# Antibody recognition of ThiS

The target is the thiamine biosynthesis protein ThiS from Synergistota.

Target sequence: MIRLKIRPEYADLYGVDESSVLMPSAGETIRDYVVRSGIGKEENILPVVNNRTKPWNYSFSEGDVLEIYPMAASG

Starting antibody Fv, with heavy chain (HC) and light chain (LC) each numbered sequentially: VH: QVQLQQSGAELVKPGASVKLSCKASGYTFTSDLANWVRQRPEQGLEWIGWIIPDTGVIQYNEKFKGKATLTTDTSSSTAYMQLSRLTSEDSAVYFCARLDLDSNTYYWGQGTLVTVSA VL: DIVMTQSPATLSVTPGDRVSLSCRASQSINDNLHWYQQKSHESPRLLIKYASELLSGIPSRFSGSGSGSDFTLSINSVEPEDVGVYYCQNDLMGLLTFGAGTKLELK

Predicted starting complex, target first:
């Protein structure tokens, strides 16, 4: 199973949390998940998988932990 | 071995702008974050920002927003940083540090000395 | 901003000594902590990534430990060539911050 964590900073900025969005699936790319779930815009998200920043075409593997960080431009 | 080639030293007057470059040589990153870092004498390392060459997405350190402008040319695997409205406080060595997103490893260029003098 | 605090500022040692350099984050950064060595007039050299992963080509006398907010770089037997400044670096949330450095010097 893929686990999802949304950083509080992102949740506060955009009004989303783990309970309000669909879960990612194994074999899905980060980009396809973000589009399907509506969790946010690519330009506002830094995607982190297993504590490592990953490219948007990264495909999820079983047991991955996706963490959504904001792209905080100011403040 | 990954090698990052940075542009040569700059001697400029206050108020001028300079554009620095950082090119991967002999290696093509599949996906990376191109970071820029300033080192002034006696003040250590300061992160300026990064750009994702493939998408153009940028993150700045707030301190450098308005001072630094990051761009890229993916066809030549080159990252650029323009520094504007230079003052003596901007005299430093400027490093590029590219994070390879496949290996999650930082690779550093040799640095570019920028000297701002009247 | 996450503040990285390194101690001591300067460490004077004799070859063969075991040393430990401290880096503390102002909040938890998981294992998003990297260690560098910088020698005079050189770029930083990555020694350890993600708290404990030793880079290829780095001598095995270097090691890193810790997670969360308290991290240590250890050199189990200092060599003369280890002289330089050691920096820790955080990259949590894609925001890079550096410690002020620890200068390692020989007595």

Plausible as they may seem, all structures and binding effects described here are computed, not measured.

## Round 1

The edits are HC V57Q and HC N104Q. HC V57, in CDR-H2, rests against target M71. HC N104, in CDR-H3, lies against target R52 and hydrogen-bonds to K54 and the T53 backbone.

The pair is predicted to boost binding and becomes the incumbent. HC Q57 retains the M71 contact and hydrogen-bonds to the target backbone at E42, E43 and I45, which valine's side chain cannot do. This may explain the gain, since HC Q104 only loses the K54 bond.

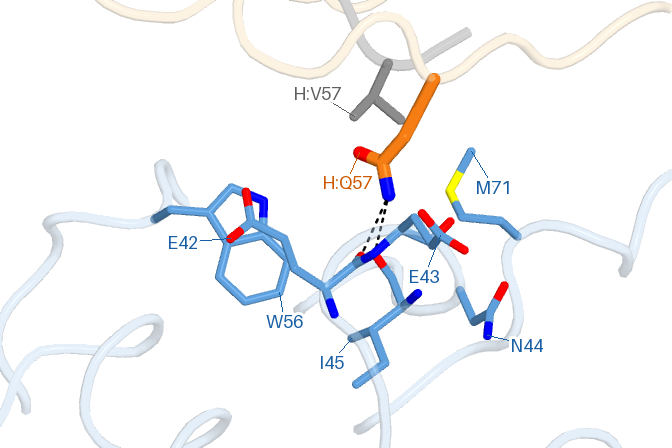
HC V57Q beside target E42, E43, I45 and M71, with the old side chain gray, the new one orange and target residues blue. Each close-up shows one of several predicted models, with close polar atoms joined by dashes; only those that persist from model to model count as bonds in the text.

## Round 2

HC T55I, LC D31N and LC L95S come together. HC T55 grazes target E42 and W56, LC D31 forms a salt bridge with target R52, and LC L95 brushes target A73 and S74.

The variant comes out far behind in the prediction and is discarded. No reliable pose emerges. Removing the charge opposite R52 is one possible cause.

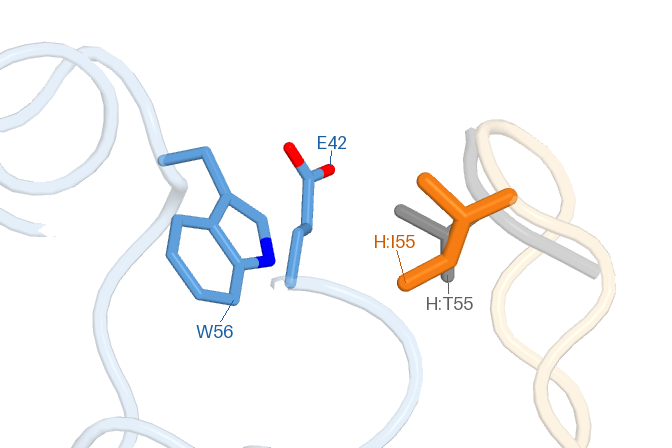
HC T55I near target E42 and W56, with the variant laid onto the earlier pose.

## Round 3

HC I52M alters a CDR-H2 residue that has no lasting contact with the target.

This single edit is predicted to boost binding greatly and is kept. The methionine meets target W56, plausibly because its long, flexible chain reaches the indole where branched isoleucine cannot. Elsewhere, HC D54 pairs with target R31 and HC Q59 meets target M71, while LC N32 loses its bond to the target N51 backbone.

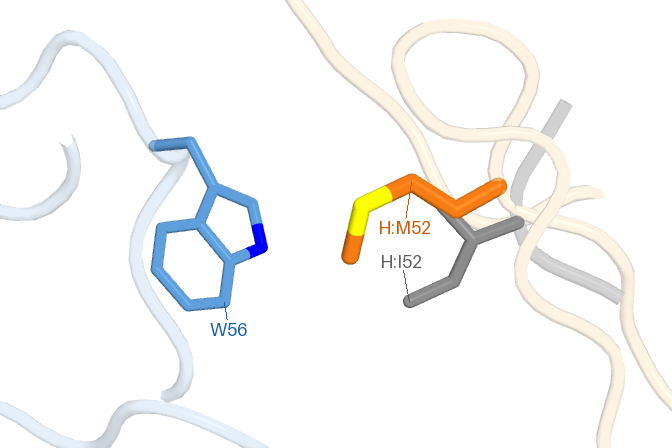
HC I52M beside target W56.

## Round 4

The edits are HC S31N, HC P53A and LC L92F. HC S31, in CDR-H1, sits against target P55, HC P53 makes no consistent contact, and LC L92, in CDR-L3, skims target Y69.

The trio comes out ahead in the prediction and joins the incumbent. HC N31 adds a hydrogen bond to target N57, LC F92 settles against Y69, and HC A53 stays out of contact. Either the bond or the aromatic pairing could contribute.

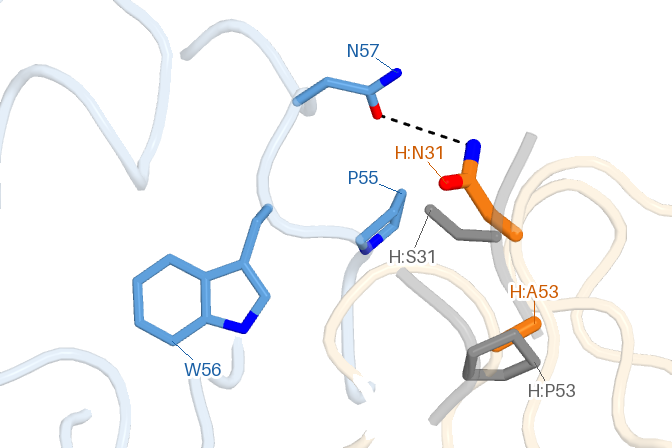
HC S31N and HC P53A near target P55, W56 and N57.

## Round 5

LC Y50L replaces a CDR-L2 tyrosine lying against target R52.

The edit is predicted to diminish binding, so the tyrosine stays. Leucine still touches R52, but the salt bridge from LC E53 to that arginine disappears. The flat aromatic ring probably holds the guanidinium group in place for its acidic partner.

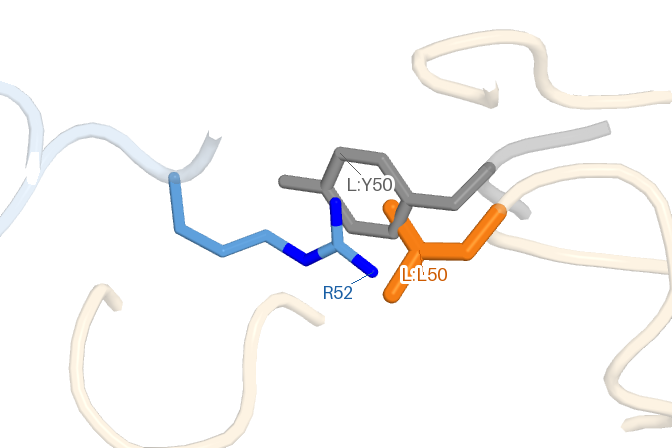
LC Y50L beside target R52.

## Round 6

This round combines HC N31L, LC D31Q and LC Y50E. HC N31 contacts target P55 and N57, while both LC residues engage target R52.

In the prediction the variant falls far behind, and the incumbent stands. LC E50 gains a salt bridge to R52, but those from LC positions 31 and 53 vanish. HC L31 cannot bond to N57, and packing on target W56 and Y69 is reduced. New hydrogen bonds to R52 from HC Q104 and LC N32 apparently fail to compensate.

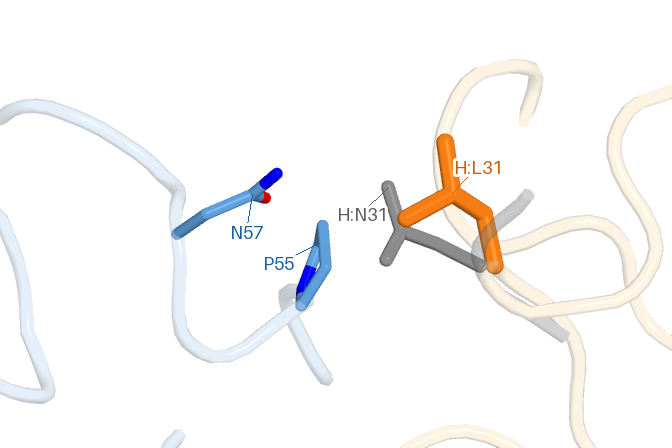
HC N31L near target P55 and N57.

## Round 7

HC N31V changes the same partner of target P55 and N57, and LC G94L enlarges a glycine that just reaches target L46.

Together they are predicted to diminish binding sharply, and both are dropped. HC V31 keeps P55 but loses the N57 bond. LC L94 presses on L46, while HC W50 loses that contact and HC T55 loses target W56. The added bulk may displace the heavy chain, despite new CDR-L3 contacts with target P70 and A72.

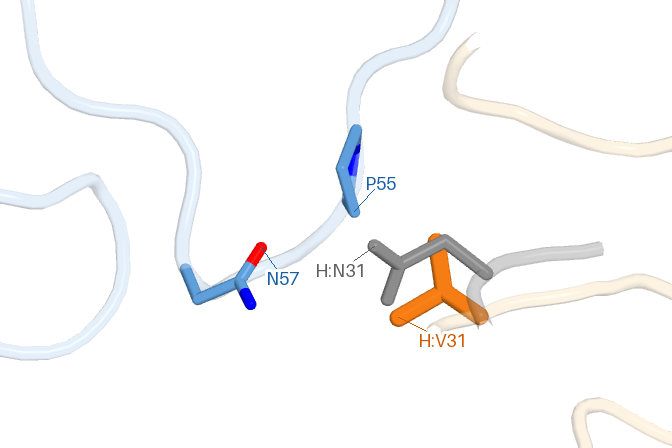
HC N31V near target P55 and N57.

## Round 8

The edits are HC M52V, LC Y50D and LC F92Y. In the incumbent, the methionine touches target W56 only lightly, the tyrosine lies on target R52, and the phenylalanine on target Y69.

This set comes out far behind in the prediction, without a dependable pose, and is rejected. Shortening HC M52 and removing the LC Y50 ring are both suspects, given rounds 3 and 5.

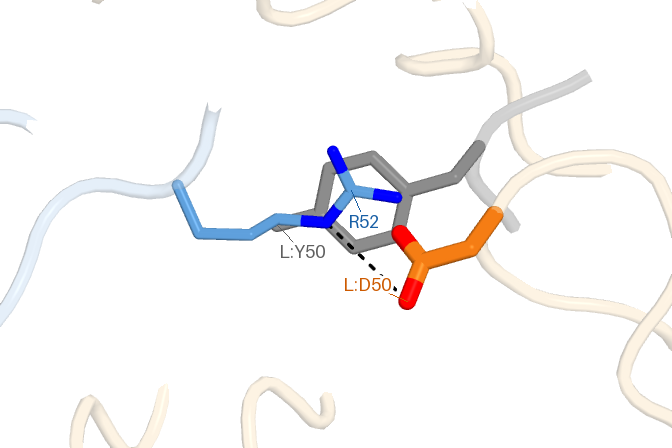
LC Y50D beside target R52.

## Round 9

HC W50F, HC L101I and LC N32L are tried together. HC W50 covers target L46 and M71, HC L101 lies against target T53 and P55, and LC N32 grazes target N51 and R52.

The combination is predicted to diminish binding severely and is set aside. The model finds no convincing pose. Both HC edits preserve hydrophobicity, so size or shape may matter, though the LC edit could also be responsible.

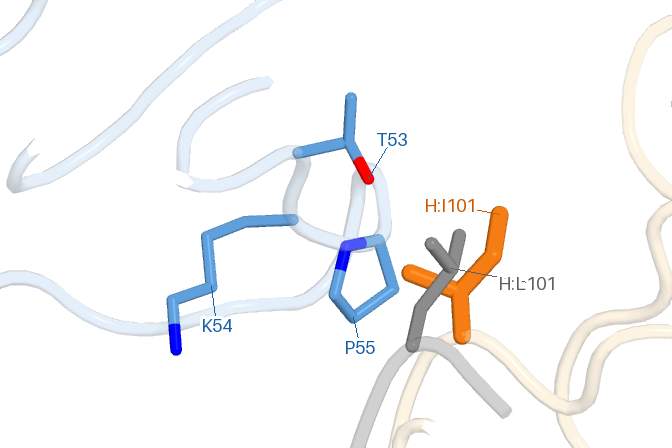
HC L101I near target T53, K54 and P55.

## Round 10

HC Q104N restores the starting residue where glutamine touches target R52 and bonds to the T53 backbone.

Predicted binding is essentially unchanged, and the incumbent keeps glutamine. Asparagine preserves those contacts and recovers the K54 bond, while HC Q59 bonds to the target A72 backbone. Either amide seems to serve, which points to HC V57Q as the likelier source of the round 1 gain.

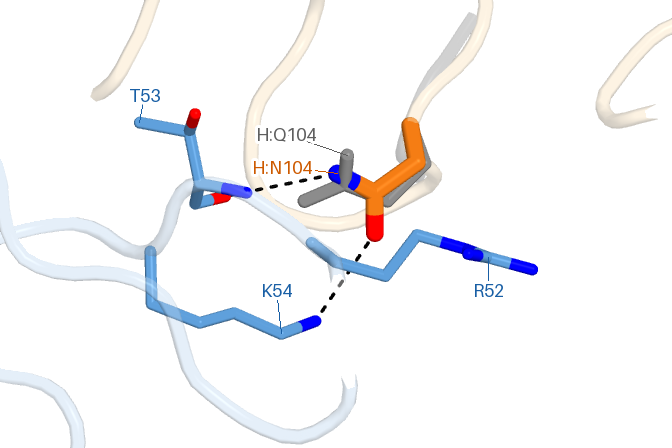
HC Q104N beside target R52, T53 and K54.

## Round 11

HC T55D puts an acid in place of a threonine that now rests on target W56.

The variant comes out level in the prediction, so threonine remains. Aspartate hydrogen-bonds to W56 but sits near the like charge of target E42, and the two effects may cancel.

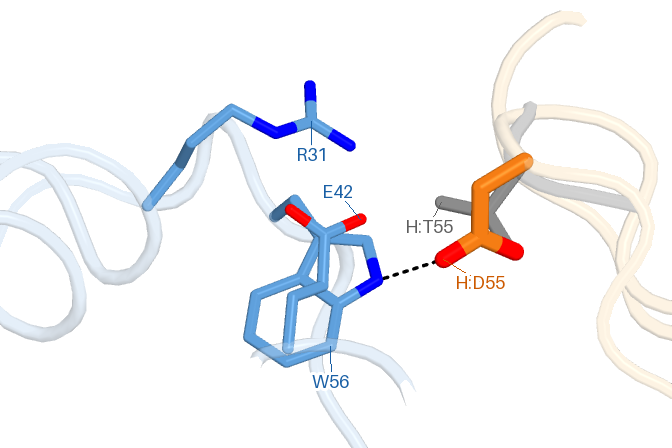
HC T55D among target R31, E42 and W56.

## Round 12

The edits are HC M52P, HC I58L and LC D31N. HC M52 and HC I58 lightly touch target W56 and M71, respectively, and LC D31 pairs with target R52.

The prediction puts this variant far behind, and it is dropped. The antibody adopts a different pose, with HC P52 on target T53, HC L58 still grazing M71, and LC N31 disengaged. Proline may reshape CDR-H2 while the lost charge loosens the hold on R52.

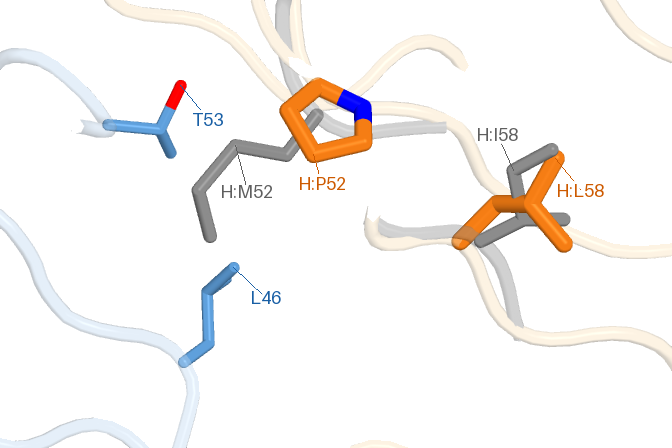
HC M52P and HC I58L near target L46 and T53, with the old binder laid onto the new pose.

## Round 13

HC D54N neutralizes the aspartate that forms a salt bridge with target R31.

Predicted binding holds about steady, and the incumbent is retained. The asparagine makes no lasting contact, while HC Q59 bonds to the target A72 backbone. The bridge therefore seems dispensable, and unlikely to explain round 3.

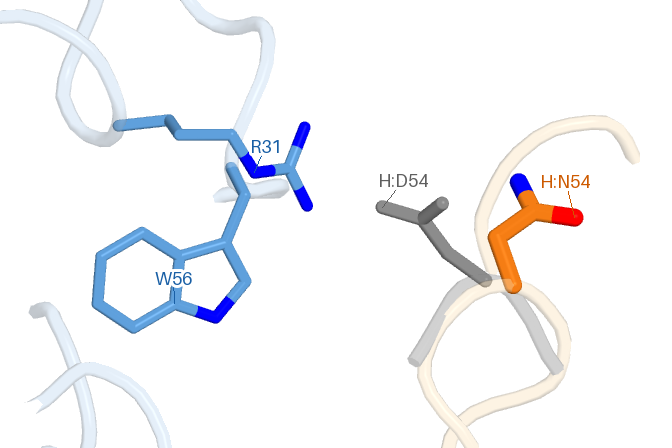
HC D54N near target R31 and W56.

## Round 14

HC L101E, LC F92H and LC L95F come together. HC L101 contacts target T53 and P55, LC F92 contacts target Y69, and LC L95 has no regular partner.

The set is predicted to diminish binding greatly and goes no further. No trustworthy pose results. Burying a carboxylate against P55 could be costly, but the edits cannot be separated.

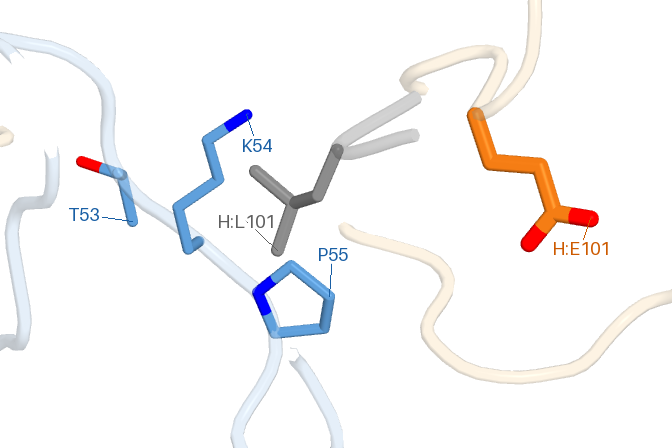
HC L101E near target T53, K54 and P55, with the variant laid onto the earlier pose.

## Round 15

The edits are HC N31D, HC Q57H and LC M93G. HC N31 contacts target P55 and N57, HC Q57 hydrogen-bonds to target W56 and the backbone of E42 and I45, and LC M93 leans on target Y69.

This variant comes out ahead in the prediction and becomes the incumbent. HC D31 keeps only P55, HC H57 trades hydrogen bonds for packing on target E42 and E43, and LC G93 makes only glancing contacts. LC F92 now reaches target R7, and HC Q59 bonds to the target A72 backbone. A closer fit may outweigh the lost bonds, but the contacts do not clearly explain the gain.

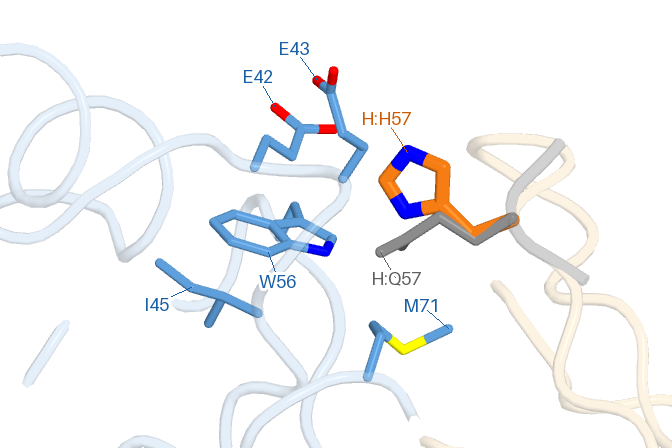
HC Q57H near target E42, E43, I45, W56 and M71.

## Round 16

HC T55L and HC L101I alter residues that rest on target W56 and on target T53 and P55, respectively.

The pair is predicted to diminish binding heavily, leaving the incumbent in place. The pose is again unresolved. Each edit echoes an earlier loss, in rounds 2 and 9, so either could be at fault.

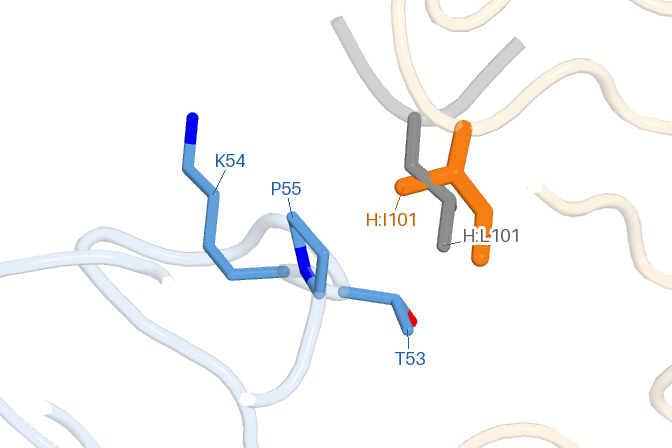
HC L101I near target T53, K54 and P55.

## The resulting design

The best design comes from round 15 and carries HC S31D, I52M, P53A, V57H and N104Q, with LC L92F and M93G. It comes out far ahead of the start in the prediction, with a confidently modelled interface.

Final sequence: VH: QVQLQQSGAELVKPGASVKLSCKASGYTFTDDLANWVRQRPEQGLEWIGWIMADTGHIQYNEKFKGKATLTTDTSSSTAYMQLSRLTSEDSAVYFCARLDLDSQTYYWGQGTLVTVSA VL: DIVMTQSPATLSVTPGDRVSLSCRASQSINDNLHWYQQKSHESPRLLIKYASELLSGIPSRFSGSGSGSDFTLSINSVEPEDVGVYYCQNDFGGLLTFGAGTKLELK

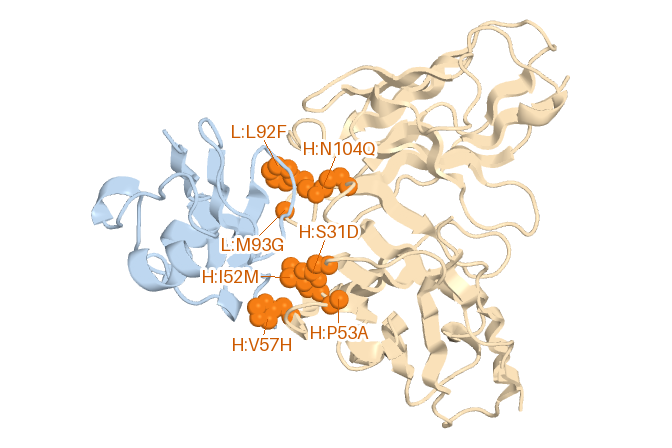
The final complex, with the target pale blue, the binder pale orange and side chains that differ from the start as orange spheres.

## What ThiS wants from a binder

The predictions favor surrounding target R52 with an aromatic ring at LC 50, acids at LC 31 and 53, and either amide at HC 104. Near target W56 they favor methionine at HC 52, the clearest single gain, and a small polar residue at HC 55. The salt bridge to target R31 appears optional.

Evidence from combined edits is less certain. It favors tryptophan at HC 50 over target L46 and M71, leucine at HC 101 and a small polar residue at HC 31 against target P55, histidine or glutamine at HC 57 beside target E42 and E43, and phenylalanine at LC 92 against target R7 and Y69.

The predictions argue against removing the LC Y50 ring. More tentatively, they disfavor neutralizing LC D31, placing aliphatic residues at HC 31 or 55, enlarging LC G94, or replacing HC L101, even with its isomer.